Student: The target is a DUF4180 domain-containing protein from Pseudomonadota: MMNITIASEHGLIIHDRTQVEDAISLCWGADGLLLTENDVGHDFFRLESGVAGELLQKLVNYGVKTAFVCHNPSAYGQRFSELASELSTHPQVRFFRAAHDATDWLHADGTSA

The starting antibody Fv is: VH: QVQLQESGPGLVKPSETLSLTCTVSGFTLNYLLTHWVRQAPGKGLEWLGVINYRGNTEYNTPFTSRLTISVDTSKNQFSLKLSSVTAADTAVYYCARNKAAALLHWGQGTLVTVSS VL: EIVLTQSPDFQSVTPKEKVTITCRASQSDDYTFHWYQQKPDQSPKLLIKHASTLQSGIPSRFSGSGSGTDFTLTINSLEAEDAATYYCQQSDFMSTTFGQGTKLEIK

Predicted complex (target, then binder):
Amino acid sequence: MMNITIASEHGLIIHDRTQVEDAISLCWGADGLLLTENDVGHDFFRLESGVAGELLQKLVNYGVKTAFVCHNPSAYGQRFSELASELSTHPQVRFFRAAHDATDWLHADGTSA
Amino acid sequence: QVQLQESGPGLVKPSETLSLTCTVSGFTLNYLLTHWVRQAPGKGLEWLGVINYRGNTEYNTPFTSRLTISVDTSKNQFSLKLSSVTAADTAVYYCARNKAAALLHWGQGTLVTVSS
Amino acid sequence: EIVLTQSPDFQSVTPKEKVTITCRASQSDDYTFHWYQQKPDQSPKLLIKHASTLQSGIPSRFSGSGSGTDFTLTINSLEAEDAATYYCQQSDFMSTTFGQGTKLEIK
Repeated sequence: MMNITIASEHGLIIHDRTQVEDAISLCWGADGLLLTENDVGHDFFRLESGVAGELLQKLVNYGVKTAFVCHNPSAYGQRFSELASELSTHPQVRFFRAAHDATDWLHADGTSA
Repeated sequence: QVQLQESGPGLVKPSETLSLTCTVSGFTLNYLLTHWVRQAPGKGLEWLGVINYRGNTEYNTPFTSRLTISVDTSKNQFSLKLSSVTAADTAVYYCARNKAAALLHWGQGTLVTVSS
Repeated sequence: EIVLTQSPDFQSVTPKEKVTITCRASQSDDYTFHWYQQKPDQSPKLLIKHASTLQSGIPSRFSGSGSGTDFTLTINSLEAEDAATYYCQQSDFMSTTFGQGTKLEIK
């Protein structure tokens, strides 16, 4: 059984790199994490800020299966849209356009390699 | 508005178990961690351990065999138990909550003396 | 494990002088770094978070710098109320370590 943390239920909004630690603290002991556009601030989408890079790398380092839901990645610029496309099939940190696809993936047993 | 208050017996006999409670009042957020830190008289700060809202813990290595930290979320209370105490465990005990990895909110601390 | 070594252990200083306290970490990877002030009979108070960010309500005479293994707390013009013990801290979300402390006294 997967223990999935849904970030929107806990009132965390990640505005800058100092709050990346709060996200990791929130999912401590969980099997996965669901993030949406509403759980991150502007700097997450601005890749040069380092917020997205640091958050995603730490989630991978701690082995936290993570789905990020963004309905229209291109609204945040081409660089972000390319990142979302590159990570659409990532085995551990994956971008989705639709929430139910993200929740289905998160609850899927980590079976097929 | 977040306030932390340590409570428990101020005197504990050697070989017994030190038991403290940290009560958190005001608004609480599940991603904030609760730490226990102690300070022997005239000495520096010593980190004991940390717990999250789900009860996951990490302890400082010297204390792993004697220390238990727990949470009762229905009472907004975090507890510390340190077994087999000696005079070396005499200290002011603090609970503190981190935000963004820094210990932002501290209780007033409570002195626990280990003596016969 | 991580060891934080502060320097100096003790310093007696004249008001208005610049004070520098250093902290050296035995390891640098993936840790955050913070500074605390503790006055006699009081709880520690956060001064600087993430090496260089001044905590809200802390006077601007305090500043922090450093990266990797070497970190510095600076008080640019010491005031009498700054007499206290100062601690550095290095941590991740699962563990933390404090330096041994630096006691500042006013001459």

Tutor: None of these designs has been made or tested; structures and binding effects alike are predictions.

Student: Numbering each chain sequentially, is binding up, down or flat after heavy-chain L33Y, R54Y and K99H?

Tutor: Predicted far down, so the starting design stays the parent. There, heavy-chain L33 rests against target S25 and W28, R54 hydrogen-bonds to target N3, and K99 grazes target D22. The variant cannot be placed reliably, leaving the cause unclear.

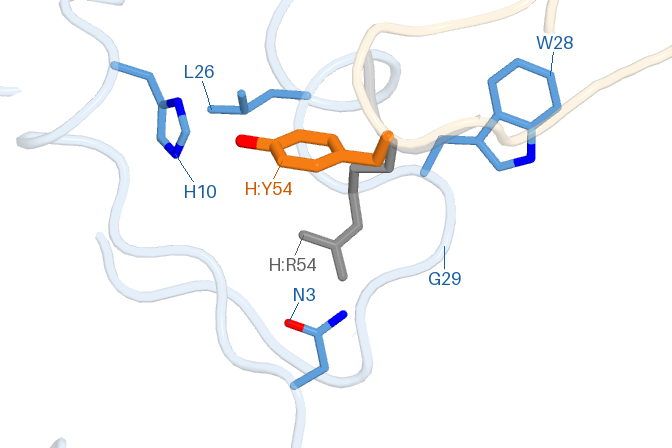
Heavy-chain R54Y overlaid on the parent's pose, with the old side chain gray, the new orange, and target N3, H10, L26, W28 and G29 blue. Each close-up shows one of several predicted models, with close polar atoms joined by dashes; the description keeps to bonds found in a majority of the models.

Student: Verdict on heavy-chain R54M with light-chain D92Y and F93Y?

Tutor: Predicted neutral, so none is kept. Heavy-chain M54 trades the bond to target N3 for packing on G29. Light-chain Y92 makes no lasting contact, and Y93 keeps target Y62 but loses W28 and I24, which light-chain M94 now both touches.

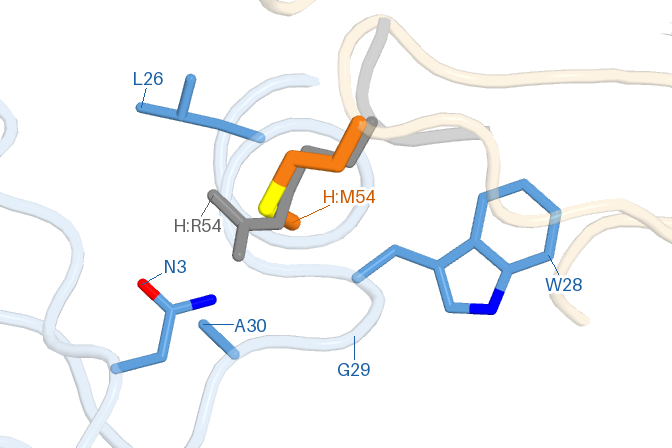
Heavy-chain R54M near target N3, W28 and G29.

Student: Would heavy-chain Y31F and R54T with light-chain D92S bind weaker than the parent, or stronger?

Tutor: Weaker, by prediction. Heavy-chain F31 still covers target L12, D22 and L26, and light-chain S92 still skims target Y62. Heavy-chain T54 loses the bond to target N3, plausibly the cost.

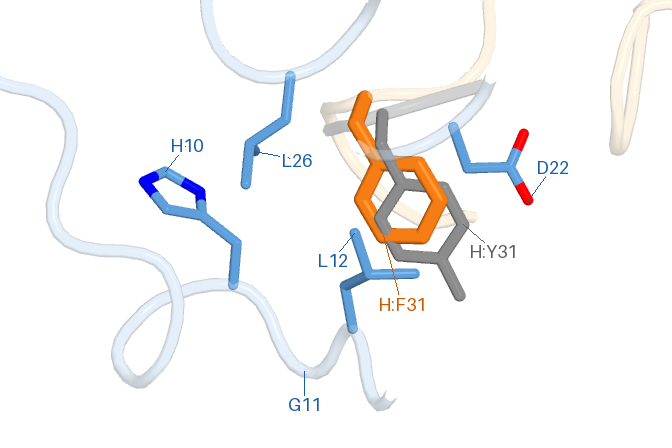
Heavy-chain Y31F near target L12, D22 and L26.

Student: What happens with heavy-chain N30Y and A100V?

Tutor: Predicted binding deteriorates sharply. In the parent, N30 hydrogen-bonds to target H10, while A100 sits against target T18, its backbone bonded to target D22. Larger residues may crowd these sites, but there is no trustworthy pose to confirm that.

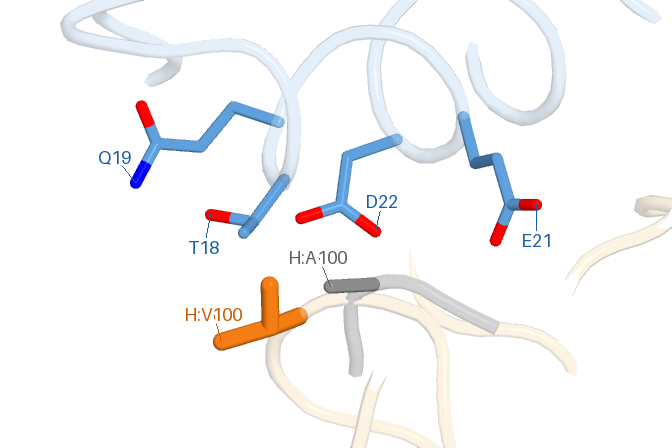
Heavy-chain A100V near target T18 and D22.

Student: Up, down or flat after heavy-chain N56R and light-chain H50A?

Tutor: Down, as modelled. R56 keeps target W28 and adds G29, but trimming H50 in CDR-L2 removes its packing on target T18. Either that loss or the new charge could be responsible.

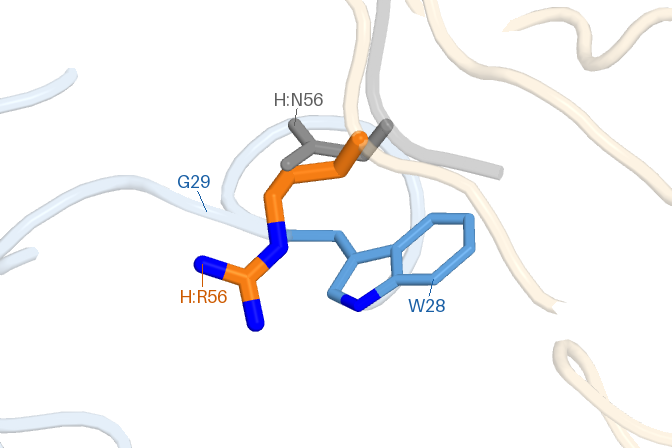
Heavy-chain N56R near target W28 and G29.

Student: Verdict on heavy-chain K99R and A100S with light-chain T32S?

Tutor: Neutral in prediction; the parent stays. The S100 hydroxyl adds hydrogen bonds to target D22 and the T18 backbone, but heavy-chain A101 loses contact with target E21. The other mutated residues remain at the fringe.

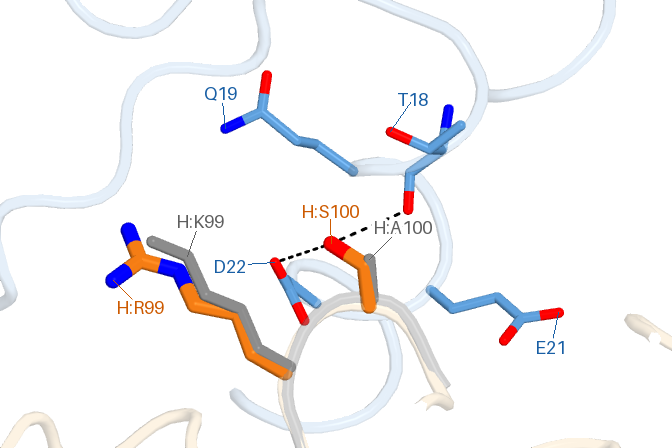
Heavy-chain A100S and K99R near target T18, E21 and D22.

Student: Weaker or stronger with heavy-chain V50T, Y53A and R54V?

Tutor: Much weaker, the prediction says. These CDR-H2 residues originally meet target W28, H10 and N3, respectively. Altering them together may strip the loop's support, though the variant's placement is too uncertain to tell.

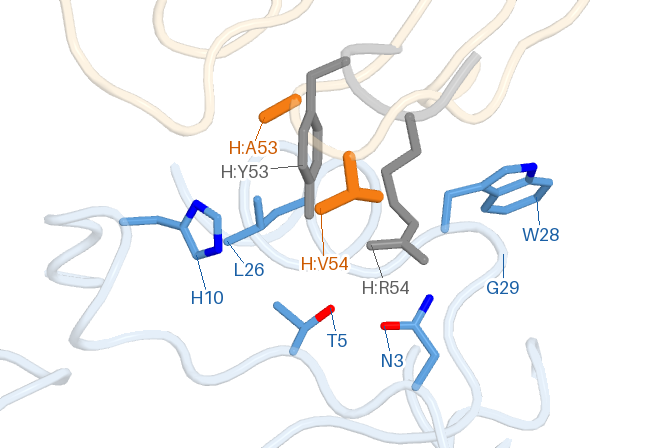
Heavy-chain R54V and Y53A near target N3, H10 and W28.

Student: What happens with heavy-chain N30S, Y53F and A100S?

Tutor: Predicted binding improves, and this becomes the parent. S30 keeps the hydrogen bond to target H10 without the packing, and the more hydrophobic F53 reaches target L26 as well as H10. S100 again bonds to target T18 and D22, while heavy-chain R54 gains bonds to the target backbone at L26 and W28. No mutation earns sole credit; A100S also appears in an earlier neutral step.

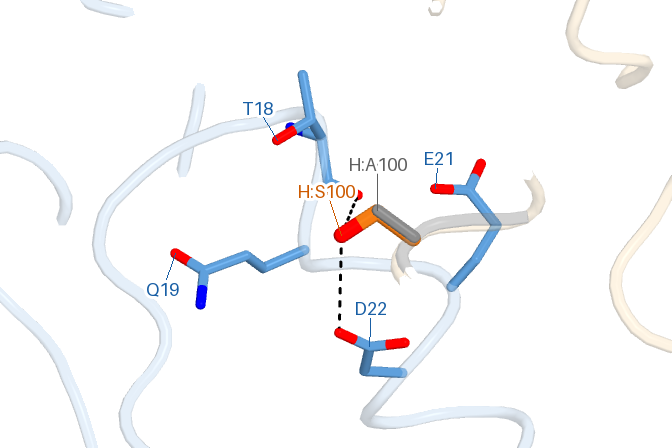
Heavy-chain A100S near target T18 and D22.

Student: Up, down or flat after heavy-chain S100H and A101Y with light-chain D30T?

Tutor: Computed binding is down. H100 still bonds to target D22 but loses serine's backbone-mediated bonds, perhaps through bulk. Y101 touches target E21 just as alanine does. Light-chain T30 loses a glancing contact with target K58, and light-chain H50 leaves target T18.

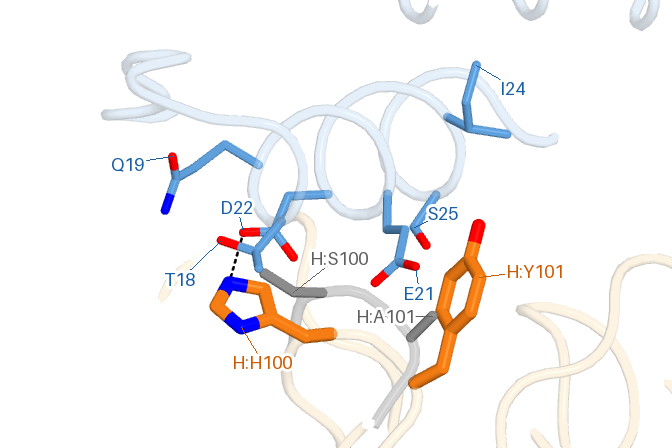
Heavy-chain S100H and A101Y near target T18, E21 and D22.

Student: Verdict on heavy-chain L33K and S100R?

Tutor: Predicted detrimental, despite salt bridges from K33 to target E21 and R100 to target D16. Serine's hydroxyl bonds disappear, and stripping water from the new charges may cost more than the bridges repay.

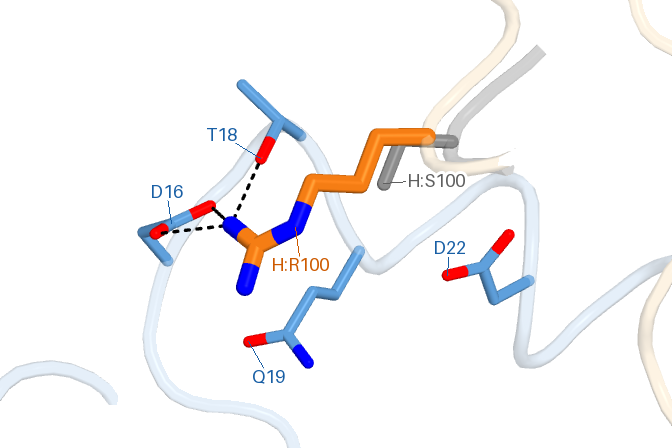
Heavy-chain S100R near target D16, T18, Q19 and D22.

Student: Weaker or stronger with heavy-chain S30Y and light-chain H50R?

Tutor: Expected to be weaker. Y30 loses the hydrogen bond to target H10. R50 forms salt bridges with target E21 and E54, but approaches the target's positive R17, which may offset them.

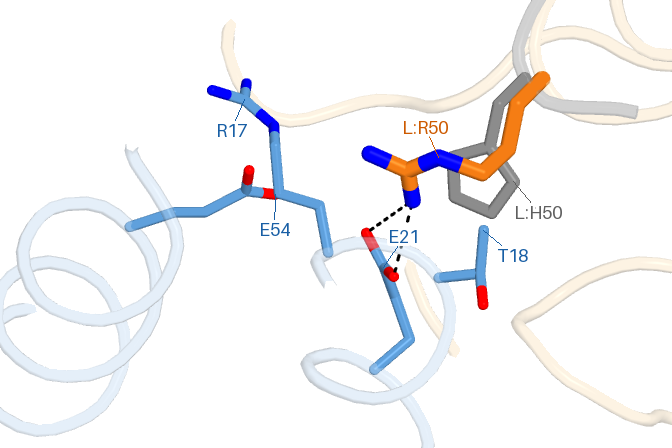
Light-chain H50R near target R17, T18, E21 and E54.

Student: What happens with heavy-chain N56M and N98S?

Tutor: Modelled binding improves, and both are carried forward. M56 lies across target W28 and G29, where asparagine reaches only W28, although heavy-chain L33 loses that tryptophan. A flexible, nonpolar side chain plausibly suits this aromatic surface. Heavy-chain position 98 has no stable target contact before or after, so any contribution is presumably indirect.

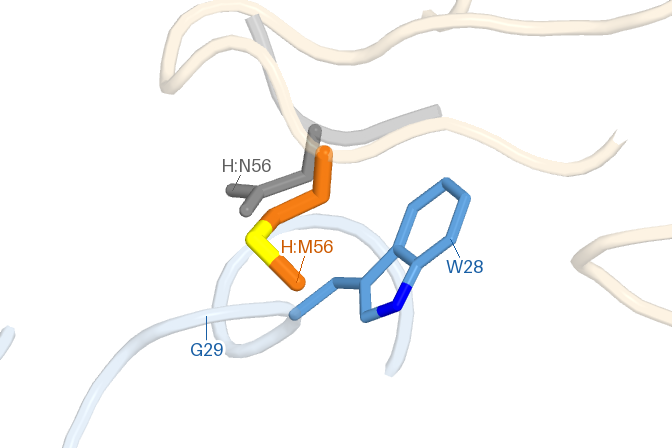
Heavy-chain N56M near target W28 and G29.

Student: Up, down or flat after heavy-chain A101G and light-chain M94F?

Tutor: Flat, by prediction, so neither is kept. The G101 backbone bonds to target E21, and F94 extends from target W28 to I24 and Y62. Neighbouring light-chain F93 exchanges target W28 for E21, so gains and losses may cancel.

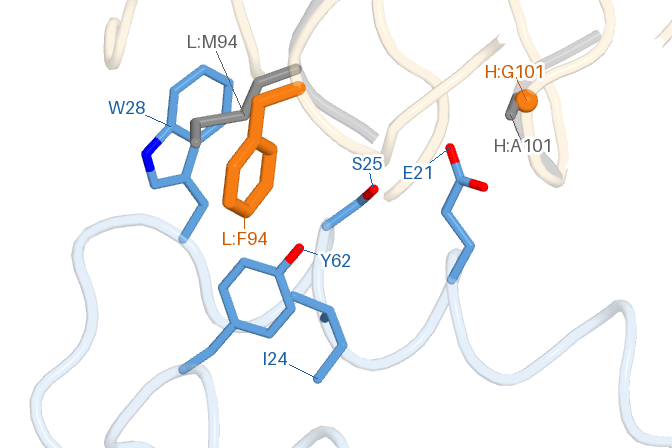
Light-chain M94F and heavy-chain A101G near target E21, I24, W28 and Y62.

Student: Verdict on heavy-chain M56N and K99R with light-chain M94F?

Tutor: Detrimental, as computed. N56 gives up target G29, R99 only brushes target D22, and F94 adds target Y62. The lost methionine packing is the likeliest explanation.

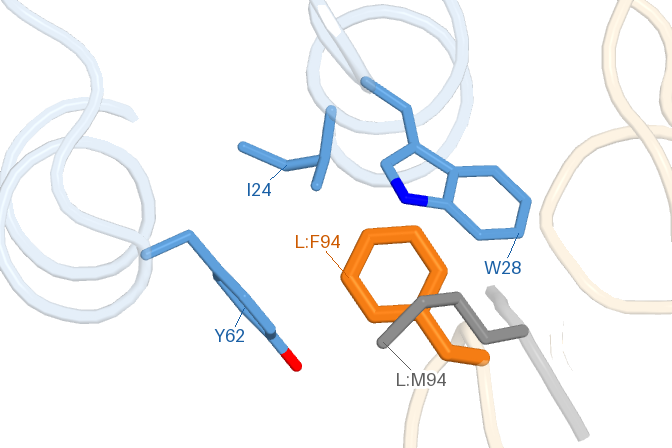
Light-chain M94F near target I24, W28 and Y62.

Student: Weaker or stronger with heavy-chain S30P, M56N and K99R?

Tutor: Predicted weaker. P30 touches target H10 without serine's hydrogen bond, and N56 again loses target G29. That fits a preference for methionine, though both reversions come with K99R and neither isolates it.

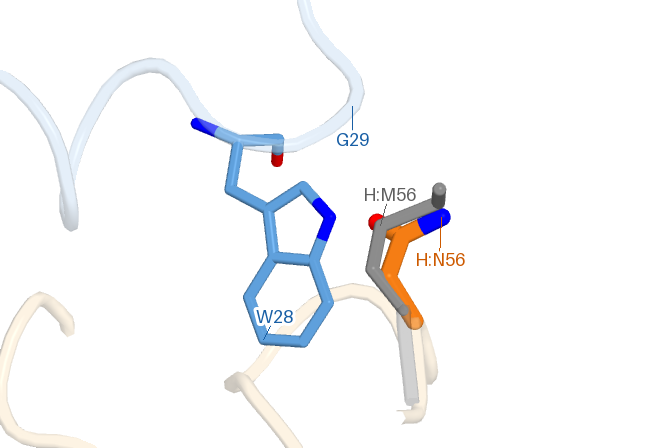
Heavy-chain M56N near target W28 and G29.

Student: What happens with heavy-chain Y31H and R54A plus light-chain M94F?

Tutor: Predicted binding deteriorates greatly. H31 and F94 retain their positions' partners, but A54 cannot replace arginine's hydrogen bonds to target T5 and the L26 and W28 backbone. That probably matters most, though heavy-chain F53 also slips off target H10.

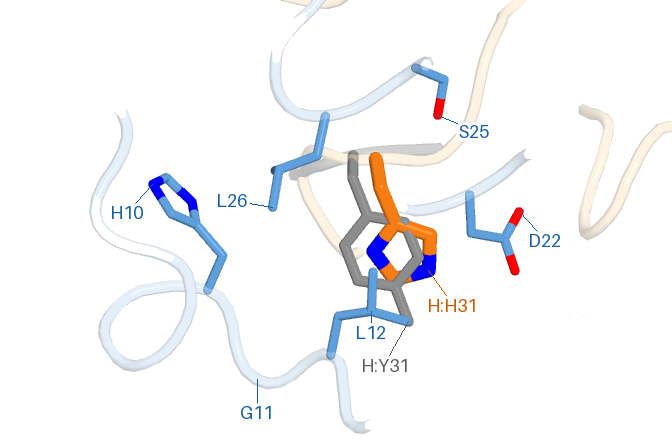
Heavy-chain Y31H near target L12, D22 and L26.

Student: Up, down or flat after heavy-chain E58M and S100Y with light-chain H50R?

Tutor: Down, in the prediction. M58 still rests on target W28. Y100 exchanges serine's hydroxyl bonds for packing on target T18 and Q19, and R50 again meets target R17 alongside E21 and E54. Lost bonds or repulsion could explain it.

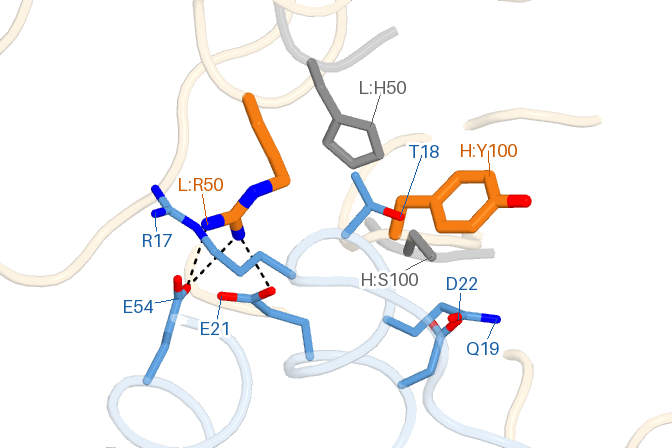
Heavy-chain S100Y and light-chain H50R near target R17, T18, E21 and D22.

Student: Verdict on heavy-chain L33D and R54K with light-chain F93L?

Tutor: Strongly detrimental, as modelled. K54 keeps the charge but loses arginine's hydrogen bonds, suggesting that the branched guanidinium group matters. D33 replaces packing on target S25 with a hydrogen bond, and light-chain L93 loses target W28; each may contribute.

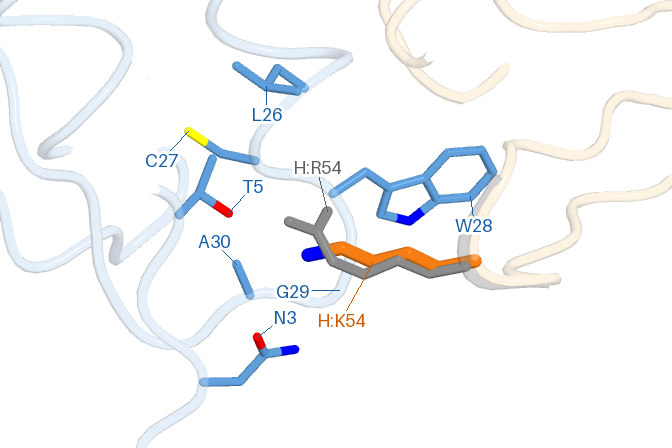
Heavy-chain R54K near target T5, L26, W28 and G29.

Student: Which design comes out best?

Tutor: The one carrying heavy-chain N30S, Y53F, N56M, N98S and A100S. Its predicted binding is far better than the start's, with moderate confidence in the interface: VH: QVQLQESGPGLVKPSETLSLTCTVSGFTLSYLLTHWVRQAPGKGLEWLGVINFRGMTEYNTPFTSRLTISVDTSKNQFSLKLSSVTAADTAVYYCARSKSAALLHWGQGTLVTVSS VL: EIVLTQSPDFQSVTPKEKVTITCRASQSDDYTFHWYQQKPDQSPKLLIKHASTLQSGIPSRFSGSGSGTDFTLTINSLEAEDAATYYCQQSDFMSTTFGQGTKLEIK

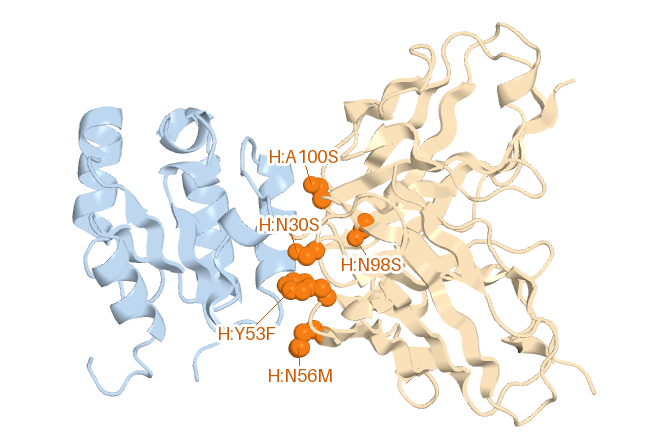
The final complex, target pale blue and binder pale orange, with side chains that differ from the start as orange spheres.

Student: What does this target want from a binder?

Tutor: The predictions favor surrounding target W28 with heavy-chain V50, N52, M56 and E58 and light-chain F93 and M94, largely through nonpolar packing. They favor aromatic rings at heavy-chain 31 and 53 over target L26, and arginine at heavy-chain 54 to bond with the nearby target backbone. Small hydrogen-bonding residues suit heavy-chain 30, facing target H10, and heavy-chain 100, facing target T18 and D22, with light-chain H50 alongside.

They disfavor bulk at heavy-chain 30 and 100, charge at heavy-chain 33, and alanine or arginine at light-chain 50. Variants replacing heavy-chain R54 fare worse, except for a neutral one with methionine, and extra salt bridges do not ensure a gain. Since every step combines mutations, these preferences remain inferences.